# Side-chain swaps in a minibinder against GreA

The target is the bacterial transcription elongation factor GreA.

Target sequence: MSVSYLSKEGYEELEQKLNNLVKVRRREIAQQIETARAHGDLKENAEYKAAKEAQAFNEIQISELSGKLSSARILDYSTVTTDRGCIGTKVTFLDLEYNEEETYALVAEEEADFSKNKVSVSSPVGKGLVGKAVGDITEITVPAGTLKYKILKIEKAI

Starting binder: SKEEDKEMRKELRFYLRVVIPKNEEDEKIVERLAELSKKYDKADDEDEEENEKLKKEAEEIIEKILKMQ

Here is the predicted structure of the unmutated complex.
């Protein structure tokens, strides 16, 4: 079982999600199952089958989140420096192929969130940005070819 | 529109940068993403039929990528 590294805020978010799955979703699904049973014939009951599938999925998520939280170590991002890309920094870079600027927050894999531009240090771009300083050019090999980026700015993400 | 195509091409580039394939099925999806991204970048802006096709393919591939997560 691998150790998970999380910010304090990231740990609290996952803990809240786990609490919801255990205290709210589990009970909702149990009610859905009982409602479906009231309609009869369990073997041909699509409502019952869907509720049982939701139950199984919810229990898998509970197990996975519980494992992550029990093995988690909280990283103190307050000591983050901005001389090089690392977990806890936002890195602005120029994509040299398209002449476009992008800014990504570098986070632990468990905290990745595409909708918020939080990218894992394990991702192709993350690996290319970690350890780089402003002015550096990094090359990242991906299935599409080689990506070339120039580091423009590094800031604290928090 | 040309702006929608521009935004979709940027979105495809984002996923190329961040997706980590976990198995052979995921790798095939990433290879298709890479091929589509190159094709879409080279498409003639005036060919509305091709661009609409590419946009639909992009939306389908993105949906598959989001399910990997």

All structures and binding outcomes here are computed predictions, untested by experiment.

## R13E + Y15E + K38N + L66N

The binder's Arg13 lay against target Tyr98 and formed a salt bridge with Glu100. Its Tyr15 and, faintly, Leu66 touched target Phe114, while Lys38 hydrogen-bonded to the target backbone at Ala144.

The prediction was for severely impaired binding compared with the starting design, the first baseline. No reliable complex emerged. Placing glutamate near target Glu100 may have turned attraction into repulsion, though the swaps were not separated.

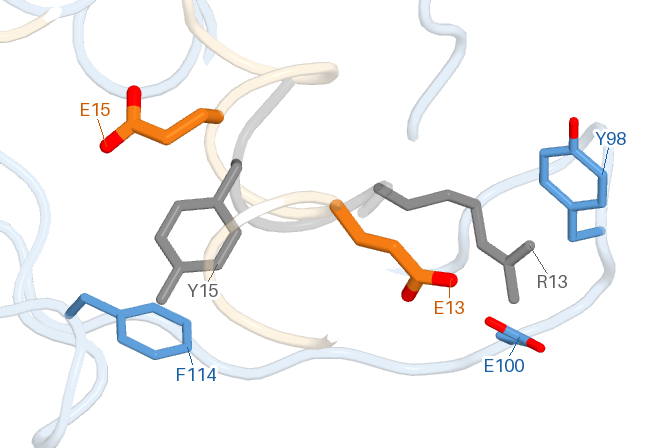
R13E and Y15E near target Tyr98, Glu100 and Phe114, with old side chains gray, new ones orange and target residues blue. Only one of the repeated predictions is pictured each time, with dashes for its possible hydrogen bonds; some don't hold up in repeat predictions, and the text doesn't count them.

## R13K + Y15I + L16R + V18A

Besides Arg13 and Tyr15, this variant changed binder Leu16, which rested on target Ala144, and Val18, which met target Phe114 and Val119.

Judged against the baseline, it conferred greatly diminished predicted binding and had no convincing placement. Lysine preserved the charge at 13, so disrupted nonpolar packing at the other positions was a plausible cause.

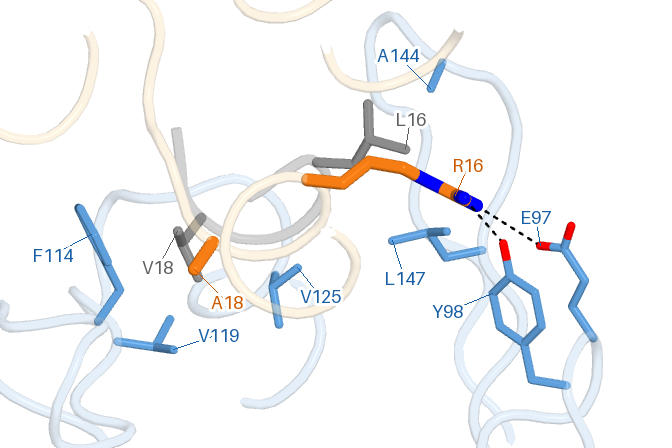
V18A and L16R with target Phe114, Val119, Ala144 and Leu147.

## R13M + F14M + L16E + A34L

Binder Phe14 nestled against target Tyr104 and Phe114, and Arg13 paired with target Glu100. Binder Leu16 and Ala34 both contacted target Ala144.

These swaps were predicted to reduce affinity sharply, and the binder's position became uncertain. Losing an aromatic ring or bringing a charge to a nonpolar contact could each have contributed.

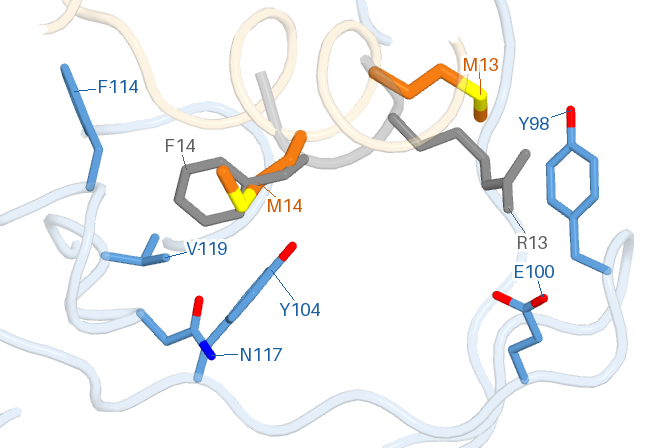
F14M and R13M near target Tyr98, Glu100, Tyr104 and Phe114.

## L16A

This swap shortened binder Leu16, the first-helix residue lying against target Ala144.

In modelled binding, the result was a loss relative to the baseline, with no dependable pose. Alanine was probably too short to reach that nonpolar surface. The starting design stayed the baseline.

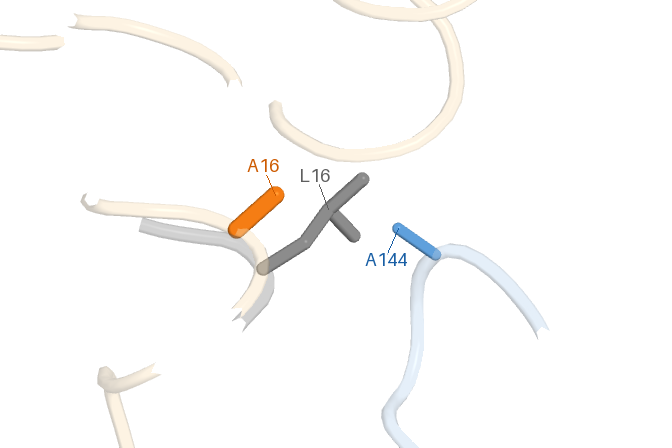
L16A beside target Ala144.

## F14Y

This swap added a hydroxyl to binder Phe14, whose ring sat against target Tyr104 and Phe114.

The target was predicted to find this variant a tighter partner, and it became the baseline. Tyr14 kept both aromatic contacts, reached target Val119 and hydrogen-bonded to the target backbone at Asp113 and Lys118. The hydroxyl likely anchored a ring that already fitted. Nearby, binder Glu11 met target Phe114 as Tyr15 and Val18 drew away, and binder Arg17 gained target Leu147 but lost its salt bridge to Glu102.

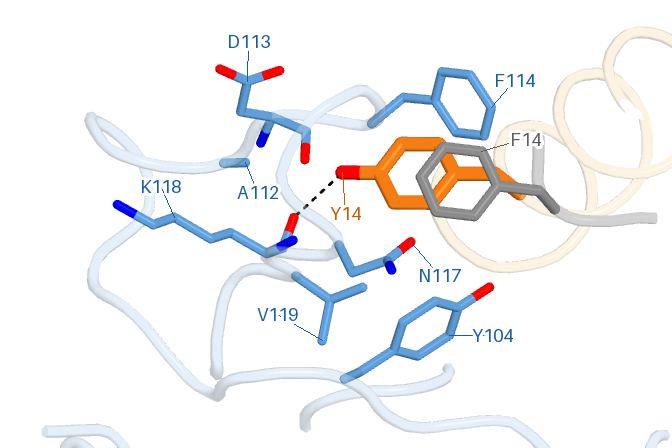
F14Y among target Tyr104, Asp113, Phe114, Lys118 and Val119.

## K10L + R13M + Y14M + D41M

Binder Lys10 only grazed target Glu102, Phe114 and Asn117. Binder Arg13 paired with target Glu100, Tyr14 held its backbone hydrogen bonds, and Asp41 hydrogen-bonded to target Tyr98.

Modelling indicated heavily impaired binding and gave no trustworthy complex. Nonpolar replacements could not reproduce those polar interactions, which may explain the decline.

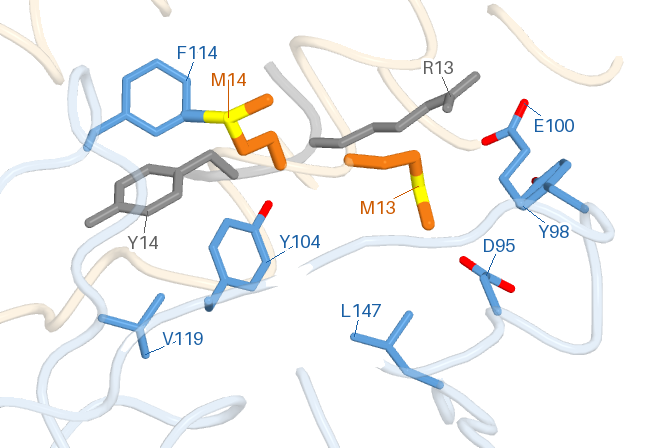
Y14M and R13M near target Tyr98, Glu100, Tyr104 and Phe114.

## E11L + Y14F + Y15L + D41E

Binder Glu11 and, marginally, Tyr15 touched target Phe114. Binder Tyr14 bonded to the neighbouring target backbone, and Asp41 to target Tyr98.

Against the baseline, this set conferred much weaker predicted binding, without a settled pose. Removing the hydroxyl probably hurt, but the starting design had docked with Phe14, so other swaps likely contributed.

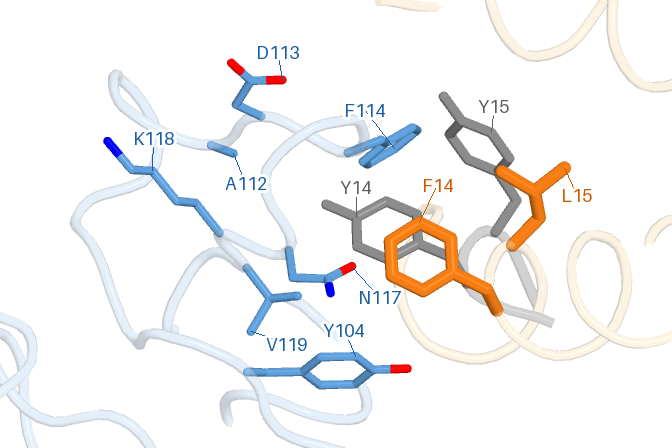
Y14F and Y15L with target Tyr104, Asp113, Phe114 and Lys118.

## K10N + E11M + P21F

Binder Lys10 and Glu11 lay by target Phe114, the lysine only loosely. Pro21, in the loop after the binder's first helix, rested on target Pro143.

The variant was expected to reduce affinity greatly and could not be placed reliably. Replacing the rigid proline may have reshaped the loop, although no variant tested that alone.

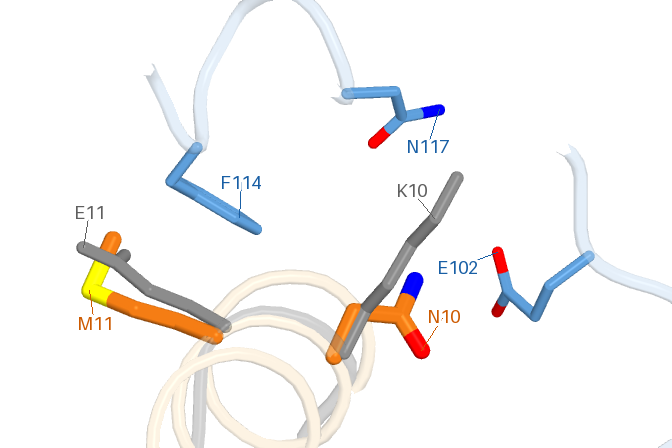
K10N and E11M near target Glu102, Phe114 and Asn117.

## E11R + R13V + L16I + R17K

Binder Arg17 formed a salt bridge with target Asp95, hydrogen-bonded to Tyr104 and Tyr149, and lay along Val125 and Leu147. Binder Glu11 touched target Phe114, Arg13 engaged target Tyr98 and Glu100, and Leu16 skimmed target Val142 and Ala144.

Computed binding showed a loss relative to the baseline. Arg11 still met target Phe114 and Ile16 contacted Ala144, but Val13 had no lasting partner. Lys17 kept target Tyr104 and Val125 while losing Asp95, Leu147 and Tyr149. Lysine's single amino group probably could not span the partners reached by arginine's broad guanidinium group.

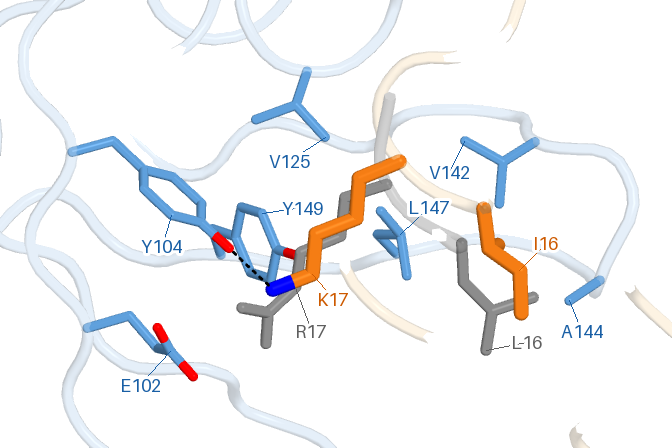
R17K and L16I with target Tyr104, Val125, Ala144 and Tyr149.

## V18T + E31K + D41T + K42A

Binder Val18 contacted target Val119 and Ser123, and Asp41 hydrogen-bonded to target Tyr98. Glu31 and Lys42, in the binder's second helix, had no persistent target contact.

The predicted result was a tighter partner for the target, and all these swaps entered the baseline. Thr18 retained valine's contacts, Thr41 leaned on target Tyr98, and binder Ser37 took over the hydrogen bond to it. Binder Tyr14 added contact with target Asp113, and Arg17 traded target Leu147 for Phe93. Lys31 and Ala42 stayed clear of the target. Shedding negative charge may have suited this acidic target surface, but no single swap could be credited.

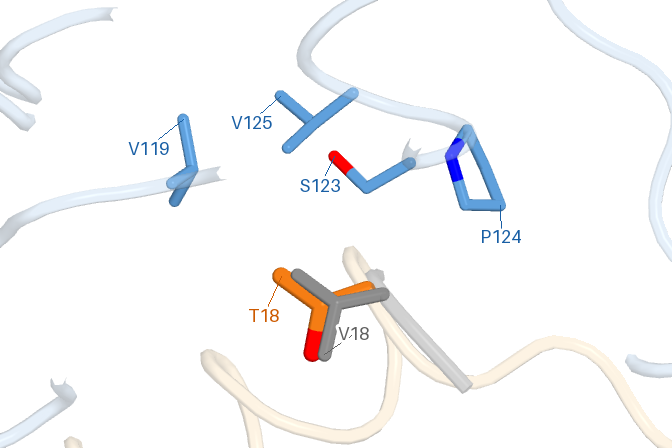
V18T beside target Val119, Ser123, Pro124 and Val125.

## Y14M + R17S + T41Y

Binder Tyr14 and Arg17 flanked target Tyr104, each with its own hydrogen bonds, while Thr41 touched target Tyr98.

The calculation gave drastically impaired binding and no credible pose. Methionine lacks the ring and hydroxyl, and serine lacks the reach and charge, so both main anchors were probably lost together.

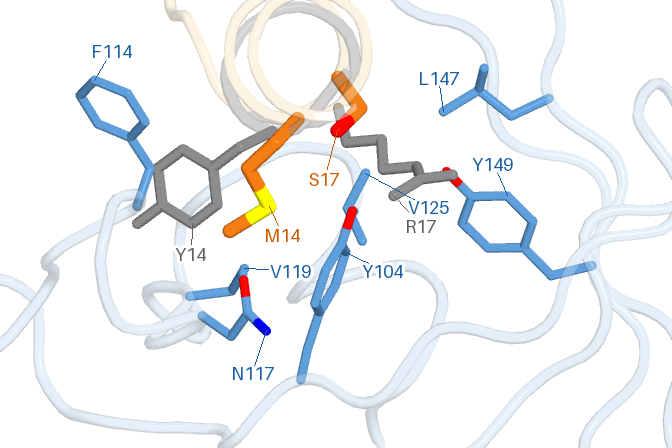
R17S and Y14M near target Tyr104, Phe114, Val125 and Tyr149.

## E46D

Glu46 sat in a binder loop and made no lasting contact with the target.

Judged against the baseline, the swap conferred essentially no change in predicted binding and was not kept. Asp46 also stayed off the target, although binder Tyr14 picked up contact with target Lys118. Shortening a side chain outside the interface while keeping its charge presumably mattered little.

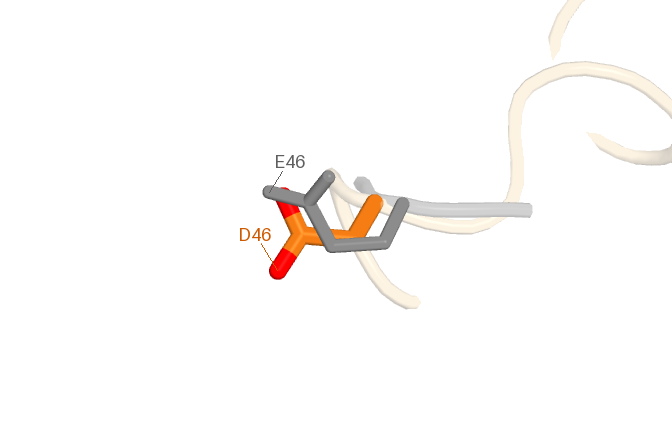
E46D, with no target residue near enough to be drawn.

## A34G + S37I + L54Y

In the binder's second helix, Ala34 brushed target Ala144 and Ser37 hydrogen-bonded to target Tyr98. Leu54, in the third helix, had no regular target partner.

The combination was predicted to enhance affinity and became the baseline. Ile37 lay against target Tyr98, which binder Arg13 left. Gly34 remained marginal and Tyr54 stayed off the target. Binder Leu16 reached target Leu147, and binder Glu27 and Lys31 met target Pro143. Covering the tyrosine ring with isoleucine may have been worth more than serine's hydrogen bond, though glycine might also have let the helix settle differently.

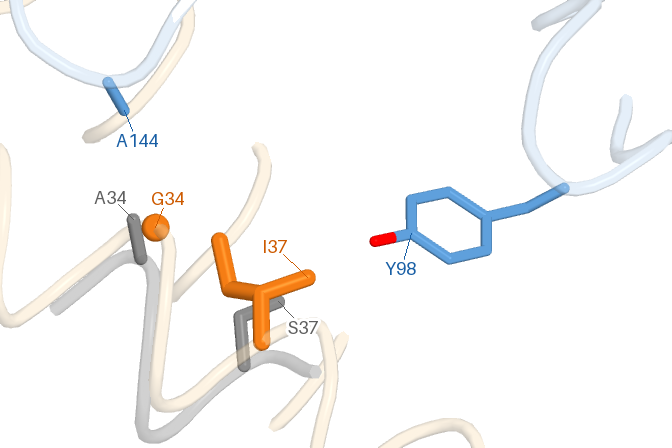
S37I and A34G beside target Tyr98 and Ala144.

## E11M + R13Q + V30L

Binder Glu11 touched target Phe114, Arg13 kept its salt bridge to target Glu100, and Val30 rested on target Pro143.

Modelled binding came out about level with the baseline, which was retained. Met11 and Leu30 preserved their predecessors' contacts. Gln13 only skimmed target Asp95, Tyr98 and Tyr104, and binder Leu16 lost target Leu147. The salt bridge therefore seemed dispensable here, unless the other swaps compensated.

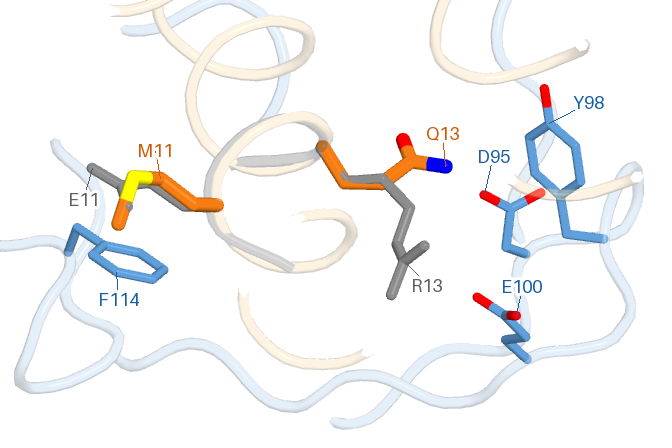
R13Q and E11M near target Asp95, Tyr98, Glu100 and Phe114.

## Y14F + T18I + I20P + T41E

Binder Tyr14 bonded to the target backbone at Asp113 and Lys118. Binder Thr18 met target Val119 and Ser123, Ile20 met target Pro124, and Thr41 met target Tyr98.

The target was expected to find this a far looser partner. Phe14 kept its ring packing but lost the backbone bonds, and Ile18 made only glancing contacts. Pro20 and Glu41 kept their positions' partners. The missing hydroxyl was a likely cause, perhaps compounded by a poorer fit at 18.

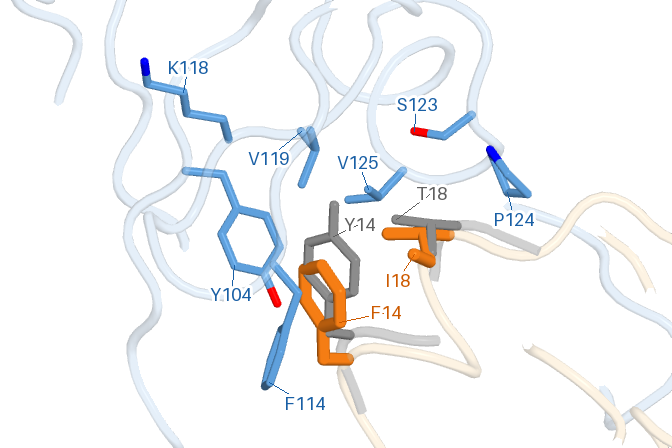
Y14F and T18I with target Tyr104, Phe114, Lys118, Val119 and Ser123.

## R17Y + V19D + I20F + K31I

Binder Arg17 linked target Asp95, Tyr104 and Tyr149. In the following binder loop, Ile20 and, lightly, Val19 touched target Pro124, while binder Lys31 lay on target Pro143.

Predicted binding was severely impaired, with no well-defined complex. Tyrosine could not replace arginine's salt bridge, and the loop swaps may have disturbed the fit further.

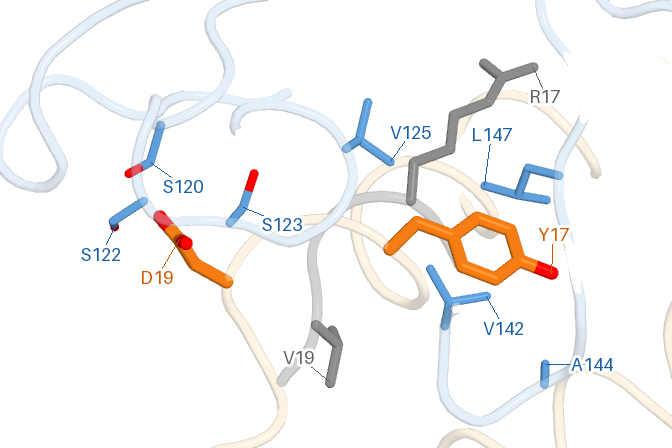
R17Y and V19D near target Ser122, Ser123, Val125 and Leu147.

## E11L + Y14F + I37S + K38E

Binder Glu11 touched target Phe114, and Tyr14 held the adjacent target backbone. Binder Ile37 covered target Tyr98, while Lys38 hovered by target Glu97 and Tyr98.

Against the baseline, these swaps conferred greatly diminished predicted binding. Leu11 kept its contact and Ser37 regained its hydrogen bond, but Phe14 again lacked the backbone bonds and binder Lys31 left target Pro143. Glu38 sat near target Glu97, so repulsion probably added to the cost.

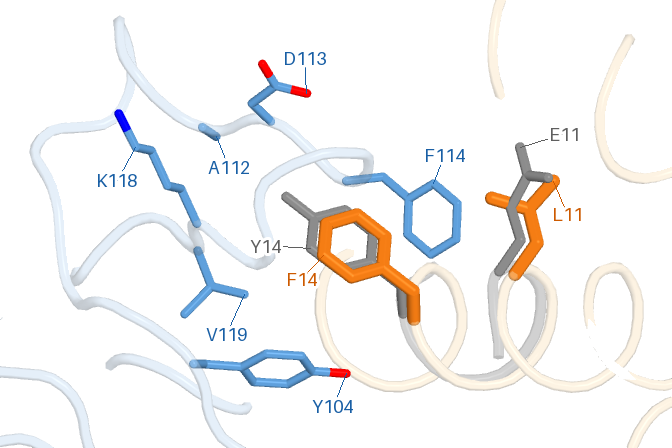
Y14F and E11L with target Tyr104, Asp113, Phe114 and Lys118.

## The resulting design

The best design carried F14Y + V18T + E31K + A34G + S37I + D41T + K42A + L54Y. Its predicted binding was far better than the start's, and its interface was modelled with confidence.

Final binder: SKEEDKEMRKELRYYLRTVIPKNEEDEKIVKRLGELIKKYTAADDEDEEENEKYKKEAEEIIEKILKMQ

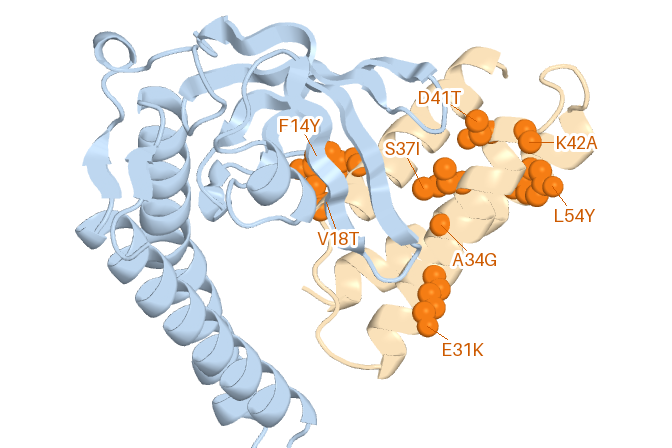
The final complex, with the target pale blue, the binder pale orange and side chains that differ from the start as orange spheres.

## What GreA wants from a binder

The predictions favored two anchors on the binder's first helix. Position 14 wanted tyrosine, with its ring against target Tyr104, Phe114 and Val119 and its hydroxyl available to the backbone of Asp113 and Lys118. This was the only gain traced to a single swap. Position 17 wanted arginine, pairing with target Asp95, hydrogen-bonding to Tyr104 and Tyr149, and packing on Phe93 and Val125. Every variant that replaced either anchor fared worse, though always alongside other swaps.

Around the anchors, the predictions favored a sizeable nonpolar side chain at binder position 16 and a compact, branched one at 18. The best design covered target Tyr98 with Ile37 and Thr41, Pro124 with Ile20, and Pro143 with Pro21, Glu27, Val30 and Lys31. Binder positions 11, 13 and 46 appeared more tolerant.

The predictions argued against removing the Tyr14 hydroxyl, replacing Arg17 or trimming Leu16 to alanine and, less directly, against placing acidic side chains beside target Glu97 or Glu100.